Tuning a nanobody against dephospho-CoA kinase

The target is bacterial dephospho-CoA kinase (CoaE): MFTYQKKPQSFLNVNHRRSRTQPLARSWANSGIKTMKKIIIGFVGEMASGKGTACDYLIEKHKAGYHRFSTIMRDVLDRIHVEQSRVNMQILSRDLRQLFGEDLFAKVITEDVKADNNEIVCVDGIRRVADIEYLKTLPNFHLVHIYADEKTRFKRITERSENSDDKNKTFEQFLKDQQGETELTIPQVVAEATIKVENNGSKDELTKRIEELLNKLRA

The starting binder is a 122-residue nanobody: QVQLQESGGGLVQAGGSLRLSCAASGSTDVIKITGWYRQAPGKEREFVATIRGGDRTRYADSVKGRFTISRDNAKNTVYLQMNSLKPEDTAVYYCAVGLTEDGDDESRYPYWGQGTQVTVSS

Modelled complex:
């Protein structure tokens, strides 16, 4: 029978000296002069809610780090020189999870976020509660629901469309398309979000609300 | 903000070549993907090519083997070398940049150039 124990960080010196001093604590105190705490923002929202716009703003104005679940599959396919088709990404995602666990990619994204040294780090592509299982254990992780009502989202898709299919889409067809994406999992993730950012207006209004959120999170 | 300026368009005879340039200015350090799109009169805008990190490229089937996308990071410029041009290549060509490597559709490109006309005569 194996007993797993969680070891603390490897601040312990195991060989030369007993570590009765506070060198690690002094190191933290010294390094804190320049720190704003790392702020980790996971975005969730329905189709055309503005998650991409929020991420783009944070990247551009605040040099935010950006992590997306699909990038994990793209990186593997790139490394093994296999085409990044939707089919290949789906096969890779399924088979790696079957071999190494259904929580594999939630662990991967969390390690990638931990290694990201930017003050602000965005996580995109959150679709399931399991996606945030490990992220929510990180200090300063915030799940943010970017919200826009259905008619606003429909209008955005039809107005911005350089694709004739989107330009001709009816409201009824939009609702049907949305059922395939949101019916199973996104509402459950939204229920876990403690922060909501409304995006029924202009891009400028959204960016103002993102700045207000950042001010609160930095406090 | 990122500003994009396309250049290099013009009139060329079928079988000829053109090189388009997309010069980026402003906050160029955040650019992760650059794409070329084109729109012929009366048609939808369509994907032509993208270049992203590691100089990873992707091409529409209609241009594979004839067009080459490349970049010069020192000049913040992306090029589209267009060889063996056909009348069907006649379009306004648009450069677009995204701030993530996600370039699956046009909505992921917050910044676009104004376009440069390419006309291929028979």
């Amino acid at each position: 029978m194996f007993t797993y124990q969680k070891k603390p960080q490897s601040f312990l010196n195991v060989n030369h000296r007993r570590s009765r001093t506070q060198p690690l604590a002094r190191s933290w105190a010294n390094s804190g002069i320049k720190t704003m705490k790392k702020i980790i923002i996971g975005f969730v929202g329905e189709m055309a809610s503005g998650k991409g716009t929020a991420c783009d703003y944070l990247i551009e104005k605040h040099k935010a780090g950006y992590h997306r679940f699909s990038t994990i599959m793209r990186d593997v396919l790139d490394r093994i020189h296999v085409e990044q088709s939707r089919v290949n990404m789906q096969i890779l995602s399924r088979d790696l999870r079957q071999l190494f666990g259904e929580d594999l990619f939630a662990k991967v994204i969390t390690e990638d976020v931990k290694a990201d040294n930017n003050e602000i780090v965005c996580v995109d592509g959150i679709r399931r509660v399991a996606d945030i299982e490990y992220l929510k254990t990180l200090p300063n992780f915030h799940l943010v629901h970017i919200y826009a009502d259905e008619k606003t989202r429909f209008k955005r898709i039809t107005e911005r469309s350089e694709n004739s299919d989107d330009k001709n889409k009816t409201f009824e067809q939009f609702l049907k398309d949305q059922q395939g994406e949101t019916e199973l999992t996104i509402p459950q993730v939204v229920a876990e979000a403690t922060i909501k950012v409304e995006n029924n207006g202009s891009k400028d209004e959204l960016t103002k609300r993102i700045e207000e959120l950042l001010n609160k999170l930095r406090a | 903000q990122v500003q994009l300026q396309e250049s290099g368009g013009g009139l060329v005879q079928a079988g000829g070549s053109l090189r388009l340039s997309c010069a980026a200015s402003g906050s160029t350090d955040v650019i992760k993907i650059t794409g070329w799109y084109r729109q012929a009169p009366g048609k939808e805008r369509e994907f032509v090519a993208t270049i992203r990190g590691g100089d990873r490229t992707r091409y529409a089937d209609s241009v594979k083997g004839r067009f080459t996308i490349s970049r010069d990071n020192a000049k913040n410029t992306v090029y589209l070398q267009m060889n063996s041009l056909k009348p069907e290549d006649t379009a306004v060509y648009y450069c677009a940049v995204g701030l993530t490597e996600d370039g699956d559709d046009e909505s992921r490109y917050p910044y676009w150039g104004q376009g440069t006309q390419v006309t291929v005569s028979s």

The site is mostly helical. On the target, acidic Asp56 and Glu60 flank hydrophobic Ile59, a strand carries Tyr66 and Arg68, and another helix presents Arg74 and Asp78. The nanobody meets this surface largely through CDR3, its third binding loop.

All structures and outcomes here are computed, not measured. Numbering is sequential along each chain, with no antibody scheme, and residues belong to the binder unless marked as the target's. Each mutant is built from and compared with the incumbent, the best design so far.

The first mutant changes arginine 56 to lysine in CDR2 and leucine 99 to phenylalanine in CDR3. It ranks higher than the start and becomes the incumbent. Phe99 lies against target Asp56, Ile59 and Glu60, as leucine did, and its flat ring may cover that helix better. Lys56 still touches target Asp78 but lacks arginine's salt bridge. Meanwhile Arg108 gains a hydrogen bond to target Tyr66 and a salt bridge to target Asp124. Either mutation could be responsible.

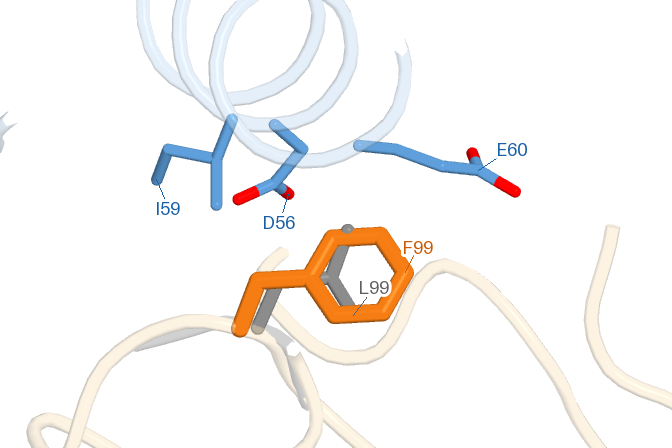
Leucine 99 to phenylalanine, with the old side chain in gray, the new in orange, and target Asp56, Ile59 and Glu60 in blue. Only one of the repeated predictions is pictured each time, with dashes for its possible hydrogen bonds; only those that persist from model to model count as bonds in the text.

Next, lysine 56 goes to aspartate and tyrosine 111, in CDR3, to serine. This mutant ranks far lower. Tyr111 leaned on target Glu60 and hydrogen-bonded to it, whereas neither new residue keeps a steady contact. The pose shifts, and Arg52 loses its salt bridge to target Asp78. Serine is probably too short, and the new aspartate may be repelled by that same target acid.

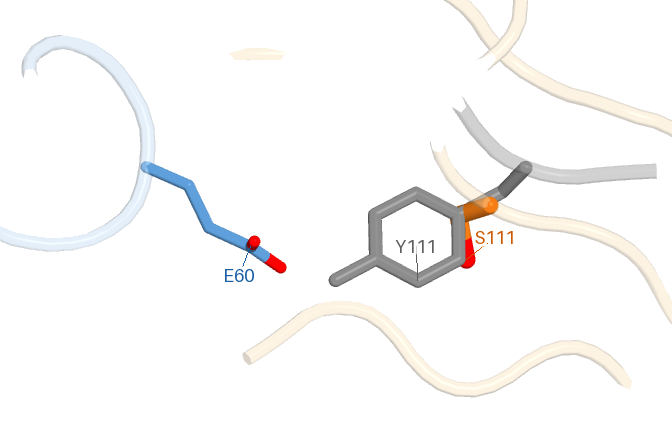
Tyrosine 111 to serine, beside target Glu60.

Changing threonine 100 to glycine and tyrosine 111 to leucine gives a far lower rank. The nanobody can no longer be placed reliably, so its new contacts are unknown. Glycine removes the side chain that met target Tyr66 and may loosen CDR3, while leucine has no hydroxyl to offer target Glu60.

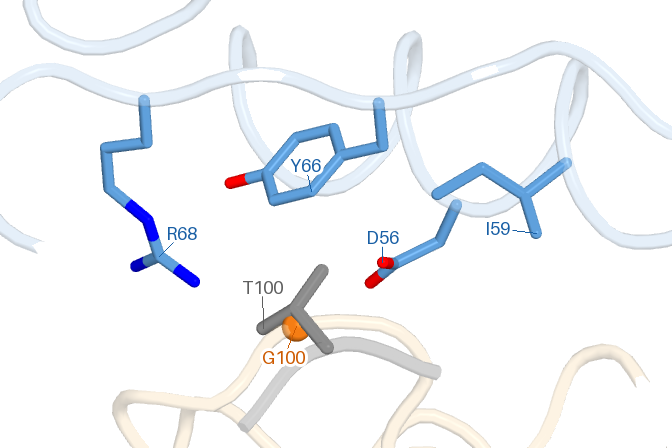
Threonine 100 to glycine, near target Tyr66 and Arg68.

Another mutant takes threonine 100 to asparagine, aspartate 104 to phenylalanine and tyrosine 111 to proline. It ranks far lower, and its placement is uncertain. Phenylalanine cannot replace the salt bridge between Asp104 and target Arg74, and proline gives up tyrosine's hydrogen bond while constraining the backbone.

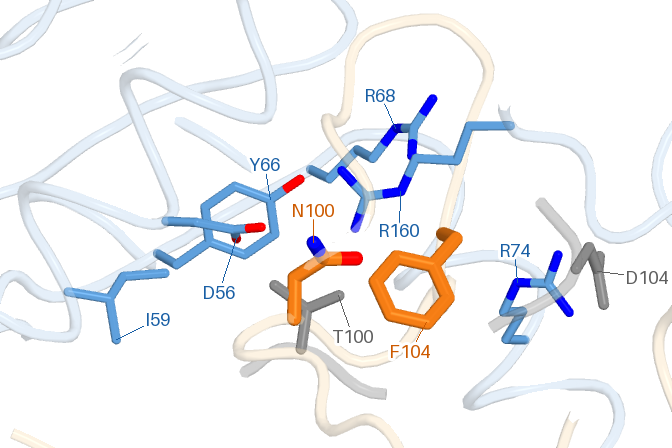
Threonine 100 to asparagine and aspartate 104 to phenylalanine, with target Tyr66, Arg68 and Arg74.

Then come isoleucine 33 to threonine in CDR1, arginine 52 to asparagine in CDR2 and glycine 103 to isoleucine in CDR3. The mutant ranks higher, and all three mutations pass into the new incumbent. Direct contacts do not explain this: none of the new residues steadily touches the target, and Arg52's salt bridge to target Asp78 is gone. Elsewhere, Asp104 gains a salt bridge to target Arg68, Val30 meets target Glu60, and framework Glu44 meets target Lys167. The benefit may be indirect, through loop shape.

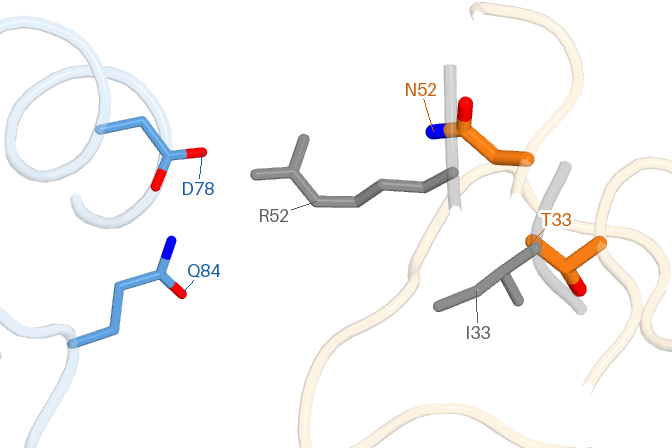
Arginine 52 to asparagine and isoleucine 33 to threonine, with target Asp78 and Gln84.

With phenylalanine 99 to lysine, aspartate 102 to tyrosine and aspartate 104 to asparagine, the design ranks far lower. No dependable pose emerges. Both aspartates paired with target Arg68, and Asp104 also with target Arg74, so neutralizing them plausibly costs electrostatic attraction. Lysine also puts a charge where a ring covered target Ile59.

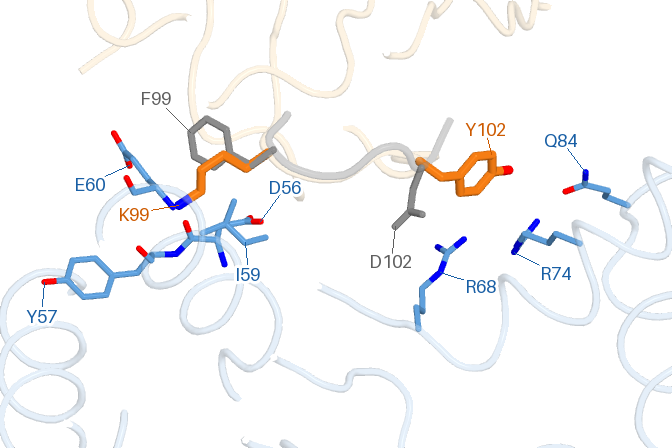
Aspartate 102 to tyrosine and phenylalanine 99 to lysine, laid onto the earlier pose, with target Ile59, Glu60, Arg68 and Arg74.

Pairing phenylalanine 99 to tyrosine with glutamate 106 to tryptophan sends the rank far lower. Tyr99 keeps the helix contacts and adds a hydrogen bond to target Glu60. Glu106, however, had salt bridges to target Arg68 and Arg74 and a hydrogen bond to target Ser70. In the shifted pose, Trp106 lies against target Arg160 and Ser161 instead, which looks like a poor trade.

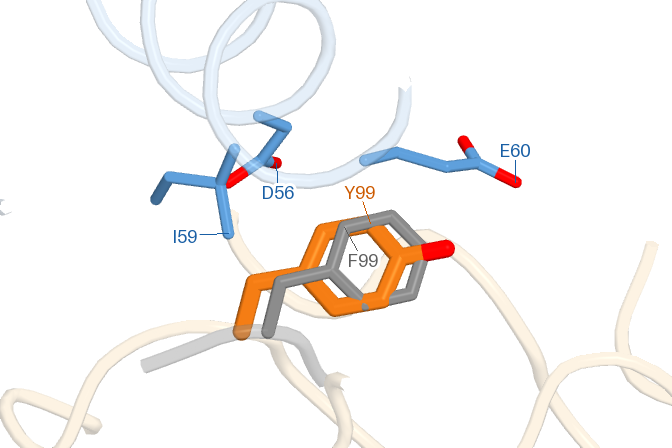
Phenylalanine 99 to tyrosine, with target Asp56, Ile59 and Glu60.

At the end of CDR3, proline 110 goes to leucine and tyrosine 111 to asparagine. The result ranks far lower. Leu110 keeps proline's contact with target Asp56 and also reaches target Thr53. Asn111 still hydrogen-bonds to target Glu60 but no longer rests against it. The hydrogen bond may be insufficient without the ring, or the loop may miss proline's rigidity.

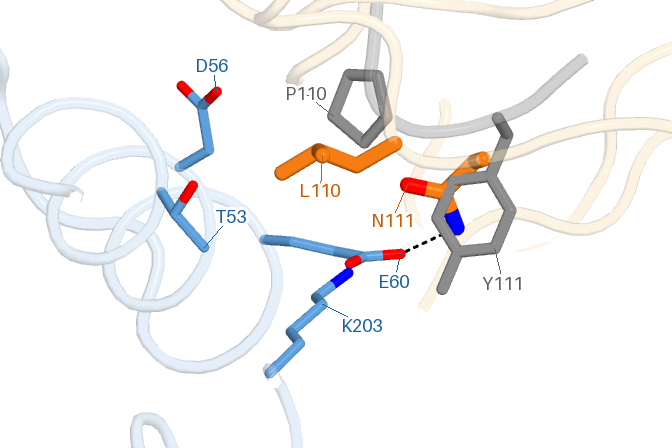
Proline 110 to leucine and tyrosine 111 to asparagine, with target Thr53, Asp56 and Glu60.

A mutant combining phenylalanine 99 to tyrosine, threonine 100 to phenylalanine and proline 110 to lysine ranks far lower. Each position keeps its target neighbors, Tyr99 hydrogen-bonds to target Glu60, and Phe100 extends to target Arg68. But the pose moves, and Asp102 stops resting on that arginine and comes near the like charge of target Asp75. The added bulk may displace the loop.

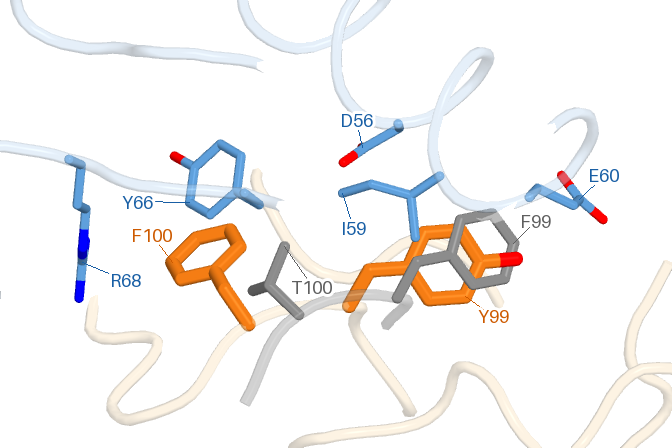
Phenylalanine 99 to tyrosine and threonine 100 to phenylalanine, with target Ile59, Glu60, Tyr66 and Arg68.

Now phenylalanine 99 goes to leucine, aspartate 102 to serine and glutamate 106 to tryptophan. This ranks far lower, with no trustworthy placement. Leucine was compatible with a defined pose in the starting design, so suspicion falls more on removing two acids that faced target Arg68.

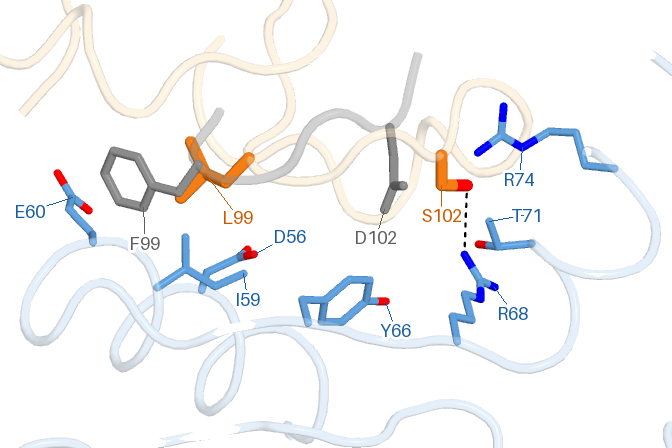
Phenylalanine 99 to leucine and aspartate 102 to serine, with target Ile59, Glu60, Arg68 and Arg74.

Mutating phenylalanine 99 to arginine and tyrosine 111 to phenylalanine leaves the design far lower in rank, its pose unresolved. Arginine might seem a match for target Asp56 and Glu60, but it probably suits the intervening target Ile59 less well than a nonpolar ring. Phe111 also lacks the hydroxyl that bonded to target Glu60.

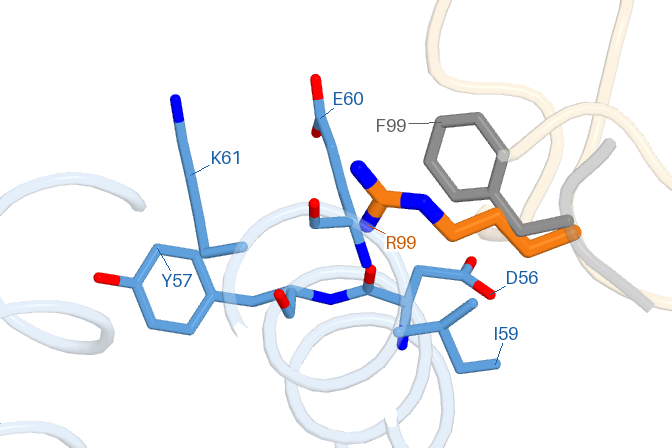
Phenylalanine 99 to arginine, laid onto the earlier pose, with target Asp56, Ile59 and Glu60.

Aspartate 102 to glycine, together with glutamate 106 to tryptophan, ranks lower. Gly102 only grazes target Arg68 and Arg74, and Trp106 settles against target Arg160 and Glu162. Both positions lose their salt bridges, and as the pose shifts Asp104 loses its own to target Arg68. The milder drop hints that Trp106's companion mutations mattered in the earlier mutants.

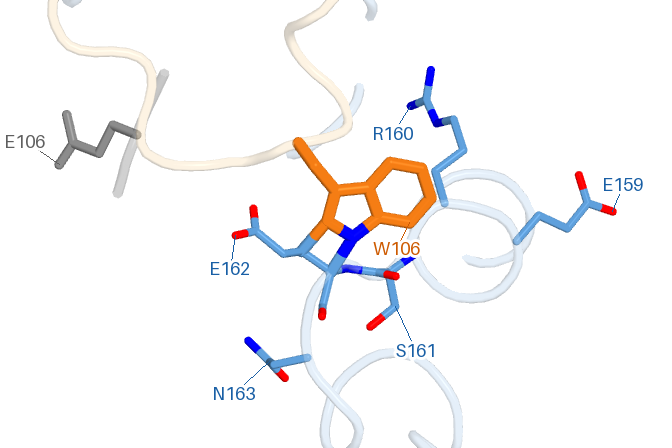
Glutamate 106 to tryptophan, with the old binder laid onto the new pose, near target Arg160, Ser161 and Glu162.

When aspartate 104 goes to glutamine and tyrosine 111 to phenylalanine, the mutant ranks lower. Gln104 still touches target Arg74 and Phe111 still touches target Glu60, but their predecessors' salt bridges and hydrogen bond are gone. Shape alone seems to do only part of the job. Since Phe111 allows a defined pose here, Arg99 likely contributed to the steeper fall when those two were paired.

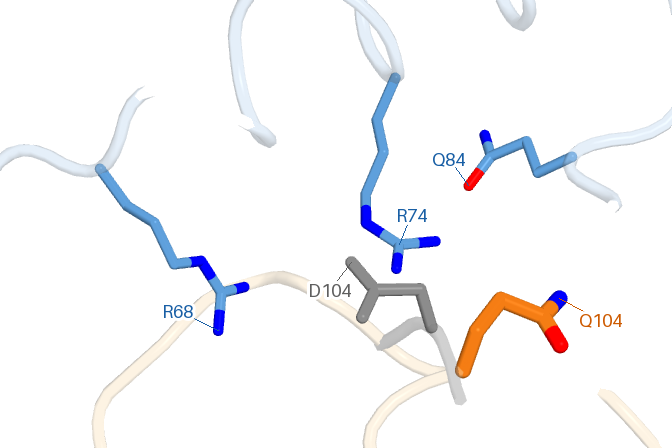
Aspartate 104 to glutamine, with target Arg68, Arg74 and Gln84.

Taking threonine 100 to leucine and arginine 108 to lysine produces a far lower rank. Leu100 stays against target Tyr66. Arg108 had salt bridges to target Asp56 and Asp124, plus hydrogen bonds to target Tyr66 and the backbone of target Gly52. In the altered pose, Lys108 keeps none of these and sits near the positive target Arg68. Its single amine probably cannot match the several bonding directions of arginine's guanidinium group.

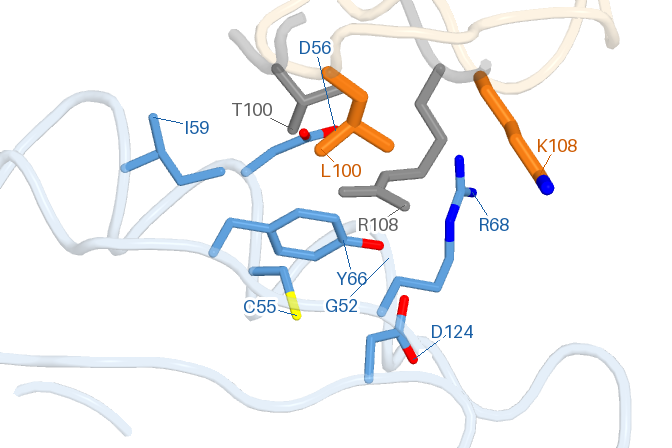
Arginine 108 to lysine and threonine 100 to leucine, with target Gly52, Asp56, Tyr66, Arg68 and Asp124.

A mutant carrying phenylalanine 99 to tryptophan and aspartate 104 to histidine ranks far lower and cannot be positioned with confidence. Tryptophan may be too large for the spot beside target Ile59, and histidine lacks the negative charge that paired with target Arg68 and Arg74.

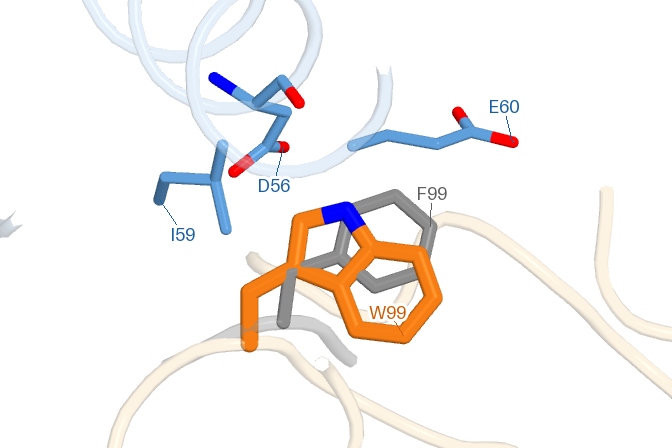
Phenylalanine 99 to tryptophan, with target Asp56, Ile59 and Glu60.

The best design overall is the fifth mutant, carrying Thr33, Asn52, Lys56, Phe99 and Ile103. It ranks far higher than the start, and its interface is predicted with confidence.

Its sequence is: QVQLQESGGGLVQAGGSLRLSCAASGSTDVIKTTGWYRQAPGKEREFVATINGGDKTRYADSVKGRFTISRDNAKNTVYLQMNSLKPEDTAVYYCAVGFTEDIDDESRYPYWGQGTQVTVSS

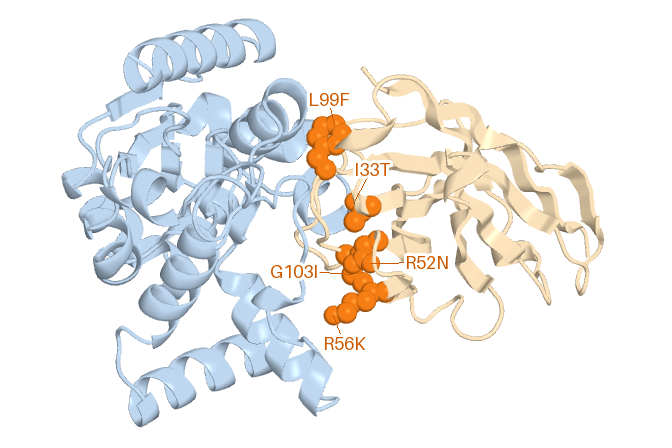
The final complex, with the target in pale blue, the binder in pale orange, and side chains that differ from the start as orange spheres.

What does this target want? Every mutant changed several residues, so lessons about single positions are inferences. The predictions favor an interface carried by CDR3, with acids at 102, 104, 105 and 106 facing the patch formed by target Arg68 and Arg74, and arginine at 108 bridging target Asp56 and Asp124. They favor phenylalanine at 99 over target Ile59, compact threonine at 100 beside target Tyr66, proline at 110, and tyrosine at 111 offering both ring and hydroxyl to target Glu60. Outside CDR3, the final model has salt bridges from Asp29 to target Lys63 and from Lys56 to target Asp78, while positions 33, 52 and 103 have room for change.

The predictions argue against neutralizing the acidic stretch, putting charge or extra bulk at 99, and assuming that lookalikes such as lysine at 108 or phenylalanine at 111 will make the same bonds.